Side chains at the interface of a minibinder and an aldolase-like target

The starting design is an 86-residue minibinder that rests its third and fourth helices, and the loop between them, against an HpcH/HpaI aldolase/citrate lyase domain-containing protein from Planctomycetota. All structures and outcomes here are computed predictions, and none has been tested by experiment.

Target sequence: MYCNVQAFKEKMDSGQVCLGAGITFTDITVTECVAPNMDFLWIDLEHNPITMETMTKHIIAGRATNTMSIVRIPSGEPAWIKRALDSGAEGIILPQAKSYEEVADYVSLCRYPPVGTRGFGPRRPTDYGRFRGQEYLDTANEKLFVVAQIESAGAMEDLDKIVAIEELDSLVLGPADLSGSLGHMMQTDHPAVEGAINEVISKGRANGKYIGMGLGADADFAVKWATAGVHWLQAGNDFEYMNRFSSNLVSEIHSRLSE

Starting binder sequence: HRDFDDSDDNERILRRLRRFADSDDSDDDEAFDFFSSILKGLKSNSFLANRARRLLRAIAKKDFTPRQRRHLLKRLRRILEALYSS

Predicted starting complex, target first:
């Protein structure tokens, strides 16, 4: 079975940042268009009407260009975790983590024994059985990127315990929701919000965790936080690329016709 | 003229790391011992150093199959190569 997790980690380990696109549309040809430009896809089931079937089609479309698929599940319920993983997601994100206990339970559900409690049903991950069961299991845990999103006051309170979870690969920051939980909604440059972001980066890196960030299509913001130690950035969403470019193009044409 | 001792030490470590990459044989205990000795003497708190330390502890502590252990040792070797190549 094809898997991009090793190449993704190796790029970050070399000191390069990985850049990805949020996938919010349900038409898989959007992914075919965007994926060649990206190190990864952020397929977002939390805020978008993407079904498990549509998610699987986006994963397939990304596979055509060896683009890593990271799925943000709607919540930490076992059914969301099992179905995303066994459909072939190469990374998984738990949104709005509220406590150490929630993250620990989630991580355990993502990993096979002895380091977790994930049940065995890996239809797509085994290439429909072309890999033998034990050969798959010998590397399965290392071929999955498990991420917890730190964007609540509860997760900040438990941060020291969360970063100590051995089988968690990465944290990811959601600055917008973090700002809201700290009482400064959408003030992502407020000192308290930037302080929390820097604390997550520092403690995560000190514990060998990769640090990601989800953000809008804003190069200045991405460069700022990449320079501060973020390893992987979801730099905007499919709809933002389309809306911004078309709006700028129309404005430019009108401006030049007025000269 | 003078010798550049620090760069010589790193190059010696890199050569030994690469030697374990060439061995398809199951001398995983020798690899583990060497990687452990490198990390025991390492003072860096960099991201890669901390990744290597956590992986080494996992290999030492958990009941992995021989194939799982070999895979993790290969990954640890690559992390150490990246650390000493920078």
């Amino acid at each position: 079975m094809y898997c991009n997790v090793q190449a993704f980690k190796e790029k970050m380990d070399s000191g390069q940042v990985c850049l990805g696109a949020g996938i919010t549309f349900t038409d898989i040809t959007v992914t075919e268009c965007v994926a060649p430009n990206m190190d990864f896809l952020w397929i977002d089931l939390e805020h978008n009407p993407i079904t498990m079937e549509t998610m699987t089609k986006h994963i397939i479309a990304g596979r055509a260009t060896n683009t890593m698929s990271i799925v943000r599940i709607p919540s930490g319920e076992p059914a969301w975790i099992k179905r995303a993983l066994d459909s072939g997601a190469e990374g998984i994100i738990l949104p709005q983590a509220k406590s150490y206990e929630e993250v620990a339970d989630y991580v355990s559900l993502c990993r096979y024994p002895p380091v977790g409690t994930r049940g065995f049903g890996p239809r797509r991950p085994t290439d429909y059985g072309r890999f033998r069961g034990q050969e798959y299991l010998d590397t399965a845990n290392e071929k999955l990127f498990v991420v917890a999103q730190i964007e609540s006051a509860g997760a900040m309170e438990d941060l020291d315990k969360i970063v100590a979870i051995e089988e968690l690969d990465s944290l990811v920051l959601g600055p917008a929701d973090l700002s809201g939980s700290l009482g400064h909604m959408m003030q992502t440059d407020h000192p308290a919000v930037e302080g929390a972001i820097n604390e997550v980066i520092s403690k995560g890196r000190a514990n060998g965790k990769y640090i990601g960030m989800g953000l809008g299509a804003d190069a200045d913001f991405a460069v700022k936080w990449a320079t501060a130690g973020v390893h992987w950035l979801q730099a905007g969403n499919d709809f933002e690329y389309m809306n911004r470019f078309s709006s700028n193009l129309v404005s430019e044409i009108h401006s030049r016709l007025s000269e | 003229h003078r010798d550049f001792d620090d760069s010589d030490d790193n190059e010696r470590i890199l050569r030994r790391l690469r030697r374990f990459a060439d061995s398809d044989d199951s001398d995983d205990d020798e690899a583990f011992d060497f990687f452990s000795s490198i990390l025991k003497g390492l003072k860096s708190n960099s991201f890669l150093a901390n990744r290597a330390r956590r992986l080494l502890r996992a290999i030492a502590k958990k009941d992995f199959t021989p194939r799982q252990r070999r895979h993790l040792l290969k990954r640890l070797r690559r992390i150490l190569e990246a650390l000493y190549s920078s």

On the binder's helix 3, Phe47 lies against target Arg205, Gly208, Lys209, Tyr210 and His231. Leu48 touches target Asp13, and Asn50 hydrogen-bonds to the backbone of target Ala206. Binder Arg51 and Arg54 sit near like charges, the target's Lys9 and Lys209 respectively. In the loop, Lys62 reaches target Val115 and Glu167. Helix 4 faces a largely acidic surface: binder Arg67, Gln68, His71, Leu72 and Arg75 line up along target Asp138, Thr139 and Glu142, while Arg78 pairs with target Glu10.

Each candidate is made from the current lead, the best design so far, and compared with it. Mutations are always in the binder.

1. The first candidate combines Leu72Phe and Arg78Gln, and it is expected to be a weaker binder than the starting design. On helix 4, Leu72 rests against target Glu142 and Arg78 forms a salt bridge with target Glu10. Phenylalanine adds bulk and glutamine removes the charge, so either could be responsible. The candidate cannot be placed reliably on the target, which leaves its contacts unknown.

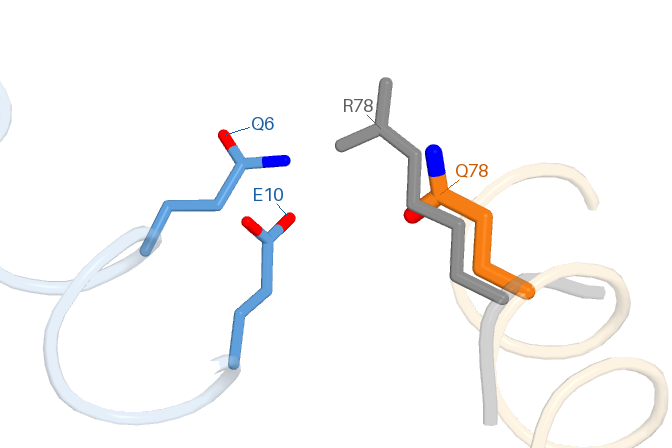
Arg78Gln is shown near target Gln6 and Glu10, with the old side chain gray, the new one orange and the target's residues blue. Each close-up shows one of several predicted models, with close polar atoms joined by dashes; the text follows the consensus of the predictions, so the two can differ.

2. With Lys62Tyr alone, the expectation is a much weaker binder. The loop lysine lies against target Val115 and pairs its charge with Glu167, whereas the tyrosine version finds no convincing position. A plausible reading is that the loop, with its present neighbours, depends on a salt bridge that a neutral ring cannot supply.

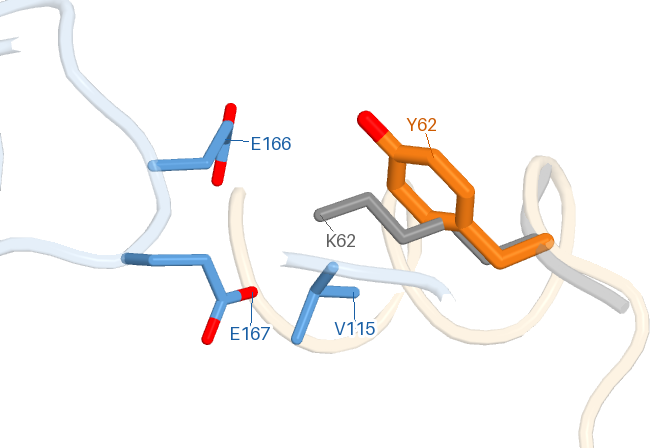
Lys62Tyr is laid onto the earlier design's pose beside target Val115, Glu166 and Glu167.

3. Arg67Gly and His71Thr come together on helix 4. This candidate is expected to be a stronger binder and becomes the current lead. Glycine gives up the arginine's salt bridge with target Asp138 and only grazes that residue. Thr71 keeps the histidine's packing against target Thr139 and Glu142 and adds a hydrogen bond to the Asp138 backbone. Binder Gln68 also gains one, to the backbone of target Pro113. Smaller side chains may let the helix settle against the target's main chain, though neither mutation can be credited separately.

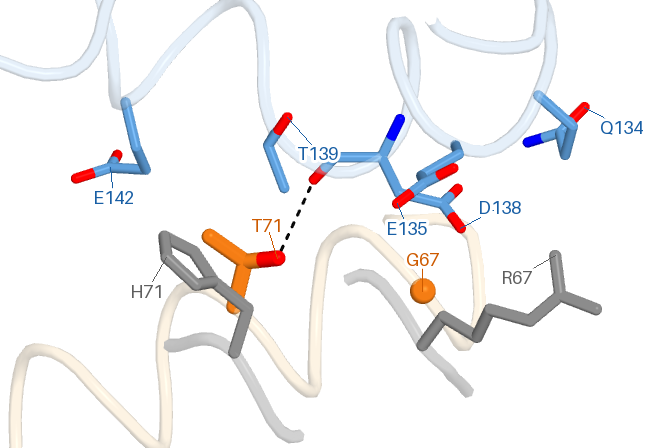
His71Thr and Arg67Gly appear with target Gln134, Glu135, Asp138, Thr139 and Glu142.

4. Arg78Leu gives what is expected to be a far weaker binder than the new lead. Leucine offers a hydrocarbon surface but nothing to replace the salt bridge with target Glu10, and no dependable complex emerges. Since this mutation stands alone, it suggests that position 78 needs the arginine's charge, its reach or both.

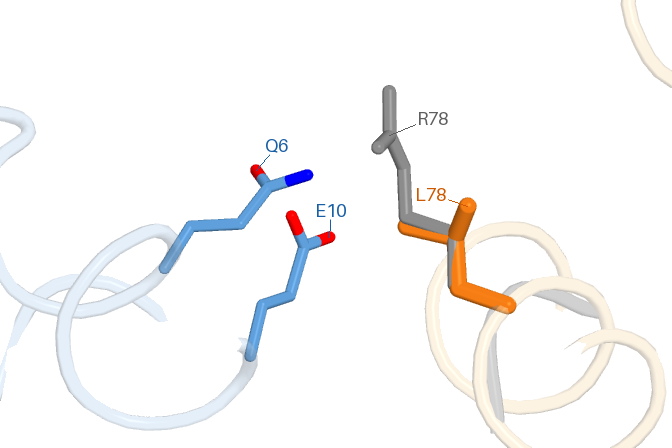
Arg78Leu is overlaid on the earlier pose, next to target Gln6 and Glu10.

5. Arg75Ser, also on helix 4, is expected to make a stronger binder, and it is carried forward. In the lead, Arg75 has a salt bridge with target Asp13 and a hydrogen bond to Tyr210, but it also presses against the target's positively charged Lys9. Serine exchanges all this for a hydrogen bond to target Glu142. Relief from repulsion or crowding, together with the new bond, probably outweighs the losses.

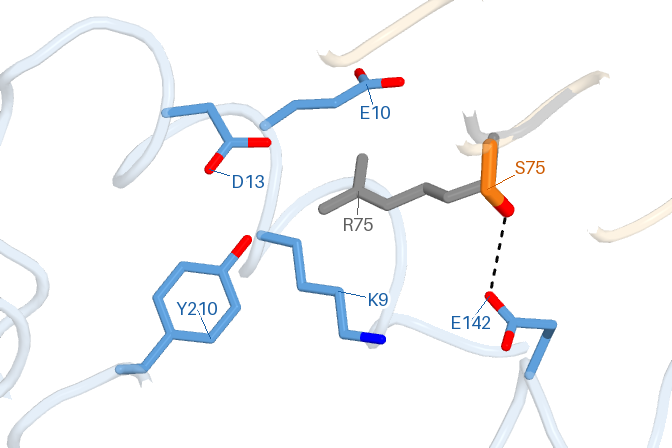
Arg75Ser is drawn among target Lys9, Glu10, Asp13, Glu142 and Tyr210.

6. Pairing Lys62Tyr with Gly67Ala is expected to produce a much weaker binder. In the current lead, Lys62 touches target Val115 and bridges to Glu166, while Gly67 just brushes target Asp138. The candidate's placement is uncertain. Losing the loop's salt bridge may be explanation enough, so little can be concluded about the alanine's added methyl group.

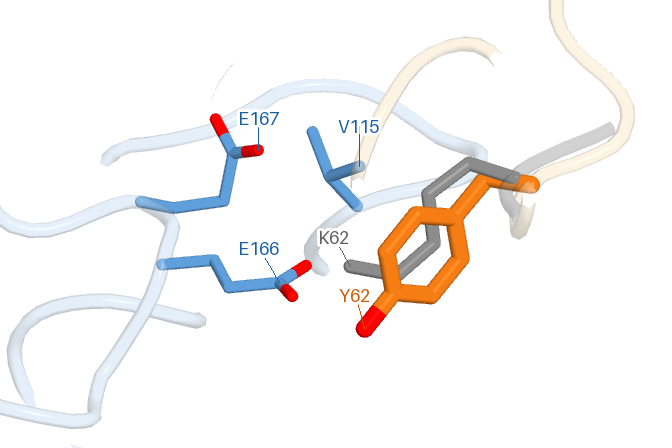
Target Val115, Glu166 and Glu167 are shown with Lys62Tyr, superimposed on the earlier pose.

7. A candidate carrying Lys62Tyr and Ser75Glu is expected to be a far weaker binder. It sits differently on the target. Position 62 leaves target Val115 and Glu166 for Ser14, and position 75 trades its hydrogen bond with target Glu142 for packing and a salt bridge with Arg205. A carboxylate beside Glu142 would plausibly be repelled in the old arrangement. Notice that a new salt bridge need not mean a better interface.

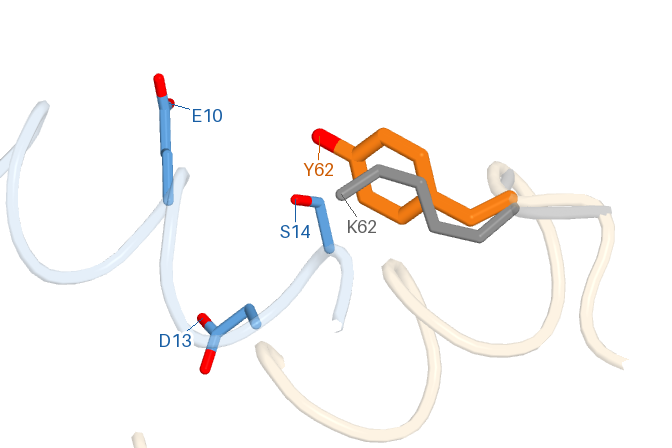
Lys62Tyr appears near target Glu10, Asp13 and Ser14, with the old binder laid onto the new pose.

8. On helix 3, Arg54Lys is expected to yield a much weaker binder. Although close to target Lys209, the arginine lies against target Ala164 and Asn207 and hydrogen-bonds to their backbones. With lysine, the binder has no well-defined position. The charge is unchanged, so the likely difference is arginine's broad guanidinium group, which can span backbone carbonyls in a way that a single amine cannot.

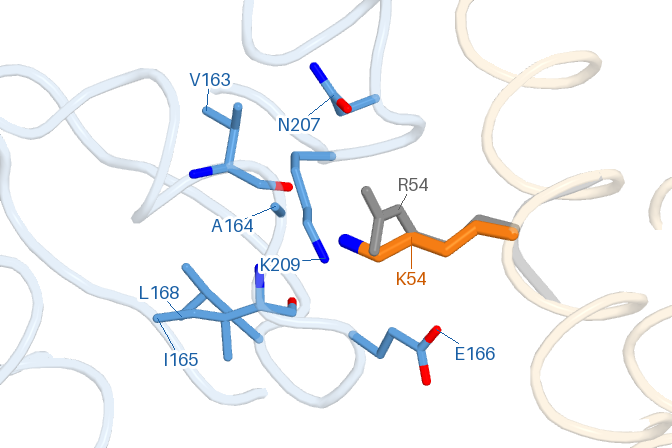
Arg54Lys is set on the earlier pose among target residues including Ala164, Glu166, Asn207 and Lys209.

9. Leu72Phe is now joined by Ser75Thr, and a far weaker binder is expected. Both original residues meet target Glu142, the leucine by packing and the serine through a hydrogen bond. An aromatic ring and a branched side chain might crowd this shared spot. The new contacts cannot be read with any confidence, however, and the two effects cannot be separated.

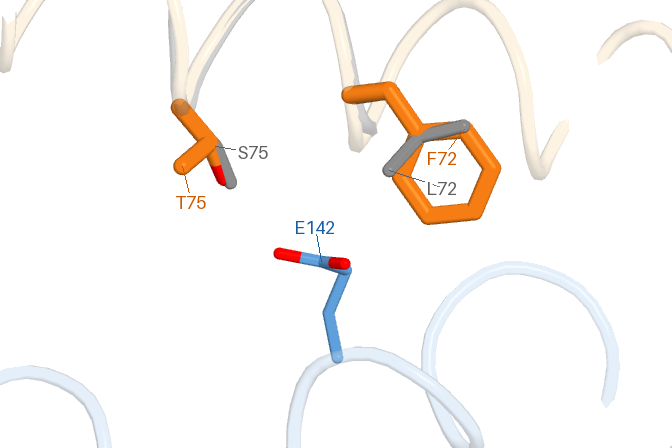
Ser75Thr and Leu72Phe are overlaid on the earlier pose beside target Glu142.

10. Phe64Ile together with Arg78Tyr is expected to give a much weaker binder. In the loop, Phe64 covers target Pro114 and Val115, a nonpolar patch well suited to a flat ring. Arg78 now touches and hydrogen-bonds to target Gln6 as well as pairing with Glu10. The candidate, which has no trustworthy placement, may suffer from the altered shape, the missing charge or both.

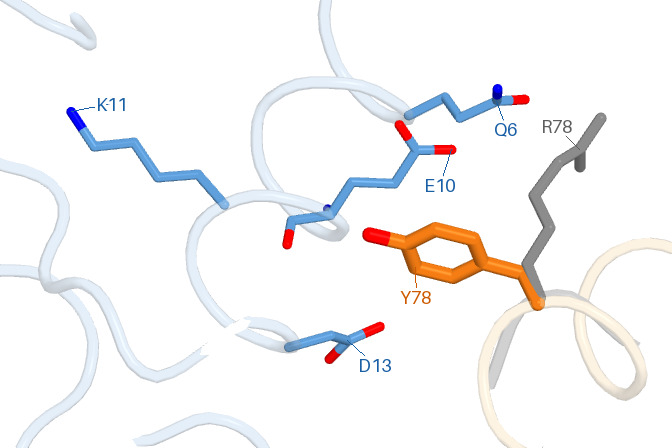
Arg78Tyr is laid onto the earlier pose with target Gln6, Glu10, Lys11 and Asp13.

11. Arg78Leu is tried alone on the lead that now contains Ser75, and it is again expected to be a far weaker binder. Leucine can neither hydrogen-bond to target Gln6 nor pair with Glu10, and how the candidate would sit remains unclear. The same result in two backgrounds strengthens the case for a long, charged side chain here.

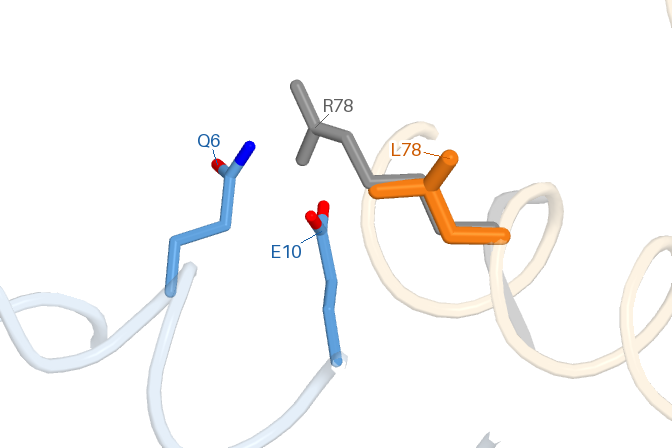
Target Gln6 and Glu10 are drawn with Arg78Leu, superimposed on the earlier pose.

12. Lys62Tyr is made by itself on this same lead. The expected result is a much weaker binder, with no settled arrangement to replace the lysine's contacts with target Val115 and Glu166. In this background the tyrosine is therefore sufficient for a large predicted loss, and candidates 6 and 7 cannot establish that Gly67Ala or Ser75Glu is harmful.

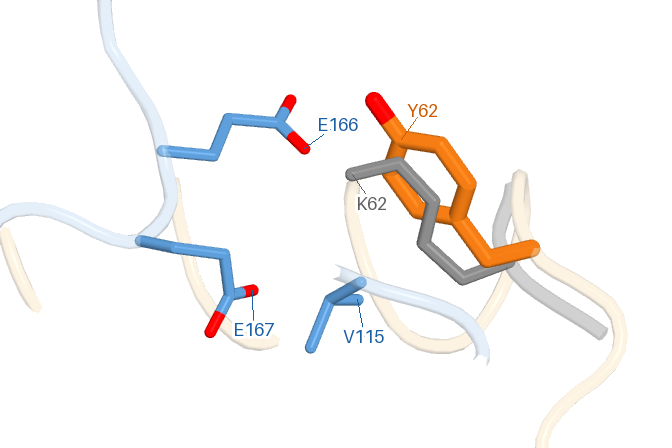
Lys62Tyr is shown on the earlier pose near target Val115, Glu166 and Glu167.

13. The loop mutation Asp63Pro is expected to make a stronger binder, and this candidate becomes the current lead. The aspartate hardly reaches target Pro114, whereas proline rests against it. Elsewhere, salt bridges appear from binder Arg51, Arg54 and Lys62 to target Asp13, Glu166 and Glu167 respectively, while Lys62 loses its packing against Val115. Proline probably helps by offering a nonpolar ring to a nonpolar neighbour and by restricting the loop's backbone.

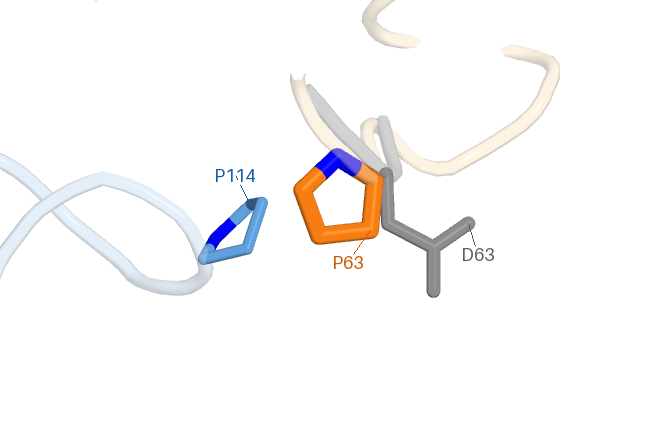
Asp63Pro is shown beside target Pro114.

14. With Gln68Tyr and Ala82Tyr on helix 4, the candidate is expected to be a far weaker binder. Gln68 hydrogen-bonds to the backbone of target Pro113 and lies against Asp138, while the small Ala82 fits against target Asp13. Either site may lack room for a tyrosine, but the modelled complex is too uncertain to show which.

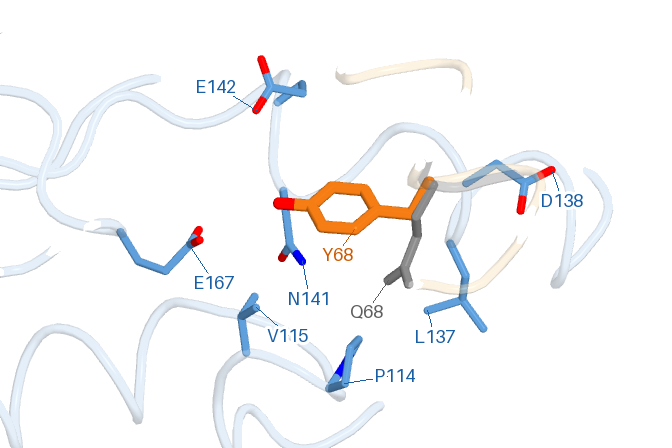
Gln68Tyr is overlaid on the earlier pose among target residues including Pro114, Val115, Asp138 and Glu142.

15. Ala58Met is combined with Lys62Tyr. The pair is expected to give a stronger binder, and both mutations enter the current lead. Ala58 only skims target Glu166, while the longer methionine lies against Glu167. Lys62 had packed against target Glu166 and bridged to Glu167; Tyr62 spreads over Pro114, Val115 and Glu167 and hydrogen-bonds to that glutamate. Binder Lys61 takes over the salt bridge with Glu167, although Arg54 loses its bridge to Glu166. Tyrosine's value evidently depends on its surroundings. Met58, the previously acquired Pro63 or both may make the difference, since every earlier Tyr62 candidate lacks them.

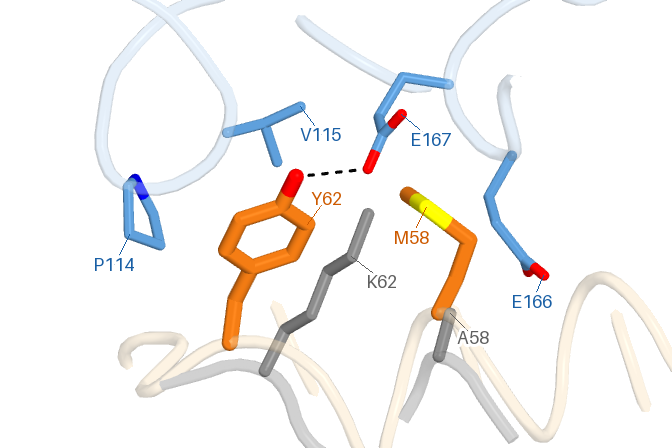
Lys62Tyr and Ala58Met appear with target Pro114, Val115, Glu166 and Glu167.

16. Asn45Glu and Ala60Met give a candidate expected to be about as strong a binder as the current lead, which is retained. Position 45 is in a loop and position 60 is on helix 3, and neither keeps up a contact with the target before or after mutation. That probably explains why changes in charge and size matter so little here.

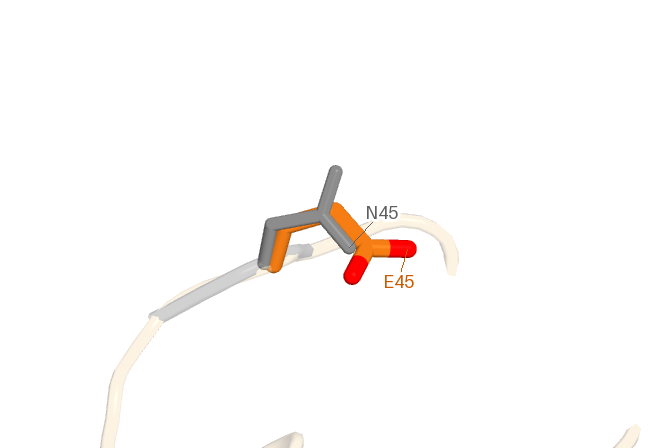
Asn45Glu is shown with no target residue near enough to be drawn.

17. Arg54Glu reverses a charge on helix 3, and a much weaker binder is expected, so the lead stands. Arg54 is still near target Lys209, but it now lies against target Glu166 and hydrogen-bonds to its backbone. The glutamate version has no reliable placement. It might attract Lys209, yet it cannot donate that hydrogen bond and would face an acidic neighbour. Taken with Arg54Lys, this suggests that arginine's shape and hydrogen bonding matter more than the nearby like charge.

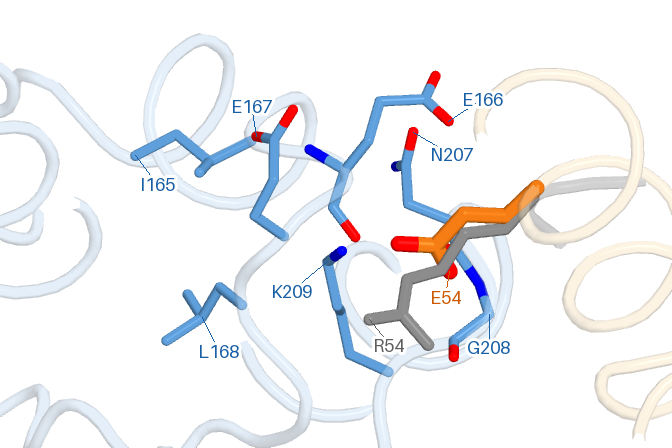
Arg54Glu is laid onto the earlier pose among target residues including Glu166, Glu167, Asn207 and Lys209.

The best design overall is candidate 15, which carries Ala58Met, Lys62Tyr, Asp63Pro, Arg67Gly, His71Thr and Arg75Ser. It is expected to be a much stronger binder than the starting design, and its interface is predicted with confidence.

Final binder sequence: HRDFDDSDDNERILRRLRRFADSDDSDDDEAFDFFSSILKGLKSNSFLANRARRLLRMIAKYPFTPGQRRTLLKSLRRILEALYSS

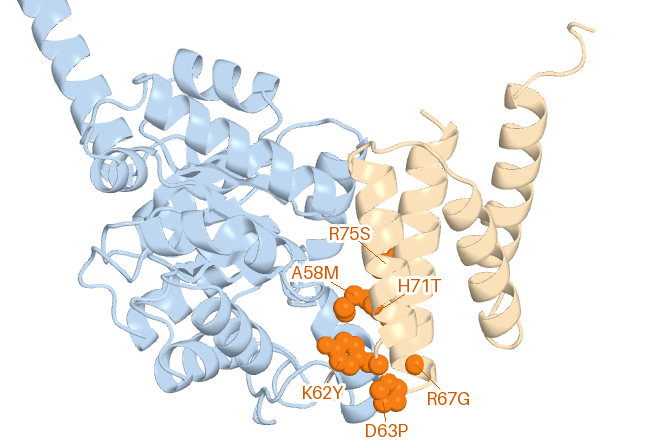
The whole final complex is shown with the target pale blue, the binder pale orange and the side chains that differ from the start as orange spheres.

Against this target, the predictions favor arginine at binder position 54, against the backbone of target Glu166, and at position 78, paired with target Glu10. On helix 3, Phe47, Leu48, Asn50 and Arg51 cover the target around Asp13, Ala206 and Tyr210, while Arg57 and Lys61 pair with target Glu166 and Glu167. These supporting residues are never varied, so their alternatives remain open.

In the binder's loop, the predictions favor rings, with Tyr62, Pro63 and Phe64 gathered over target Pro114 and Val115. The tyrosine is favored only in the company of Met58 and Pro63; without them, lysine does far better. Along helix 4, the preference is for the small Gly67 and Thr71, taken as a pair, and for serine at 75, although its hydrogen bond to target Glu142 is not among the final contacts. Gln68 and Leu72 remain against target Asp138 and Glu142.

The predictions argue against replacing Arg54 or Arg78, and against an arginine at 75 beside target Lys9. More tentatively, because those mutations come only in pairs, they disfavor aromatic bulk at 68, 72 and 82 and the loss of the ring at 64.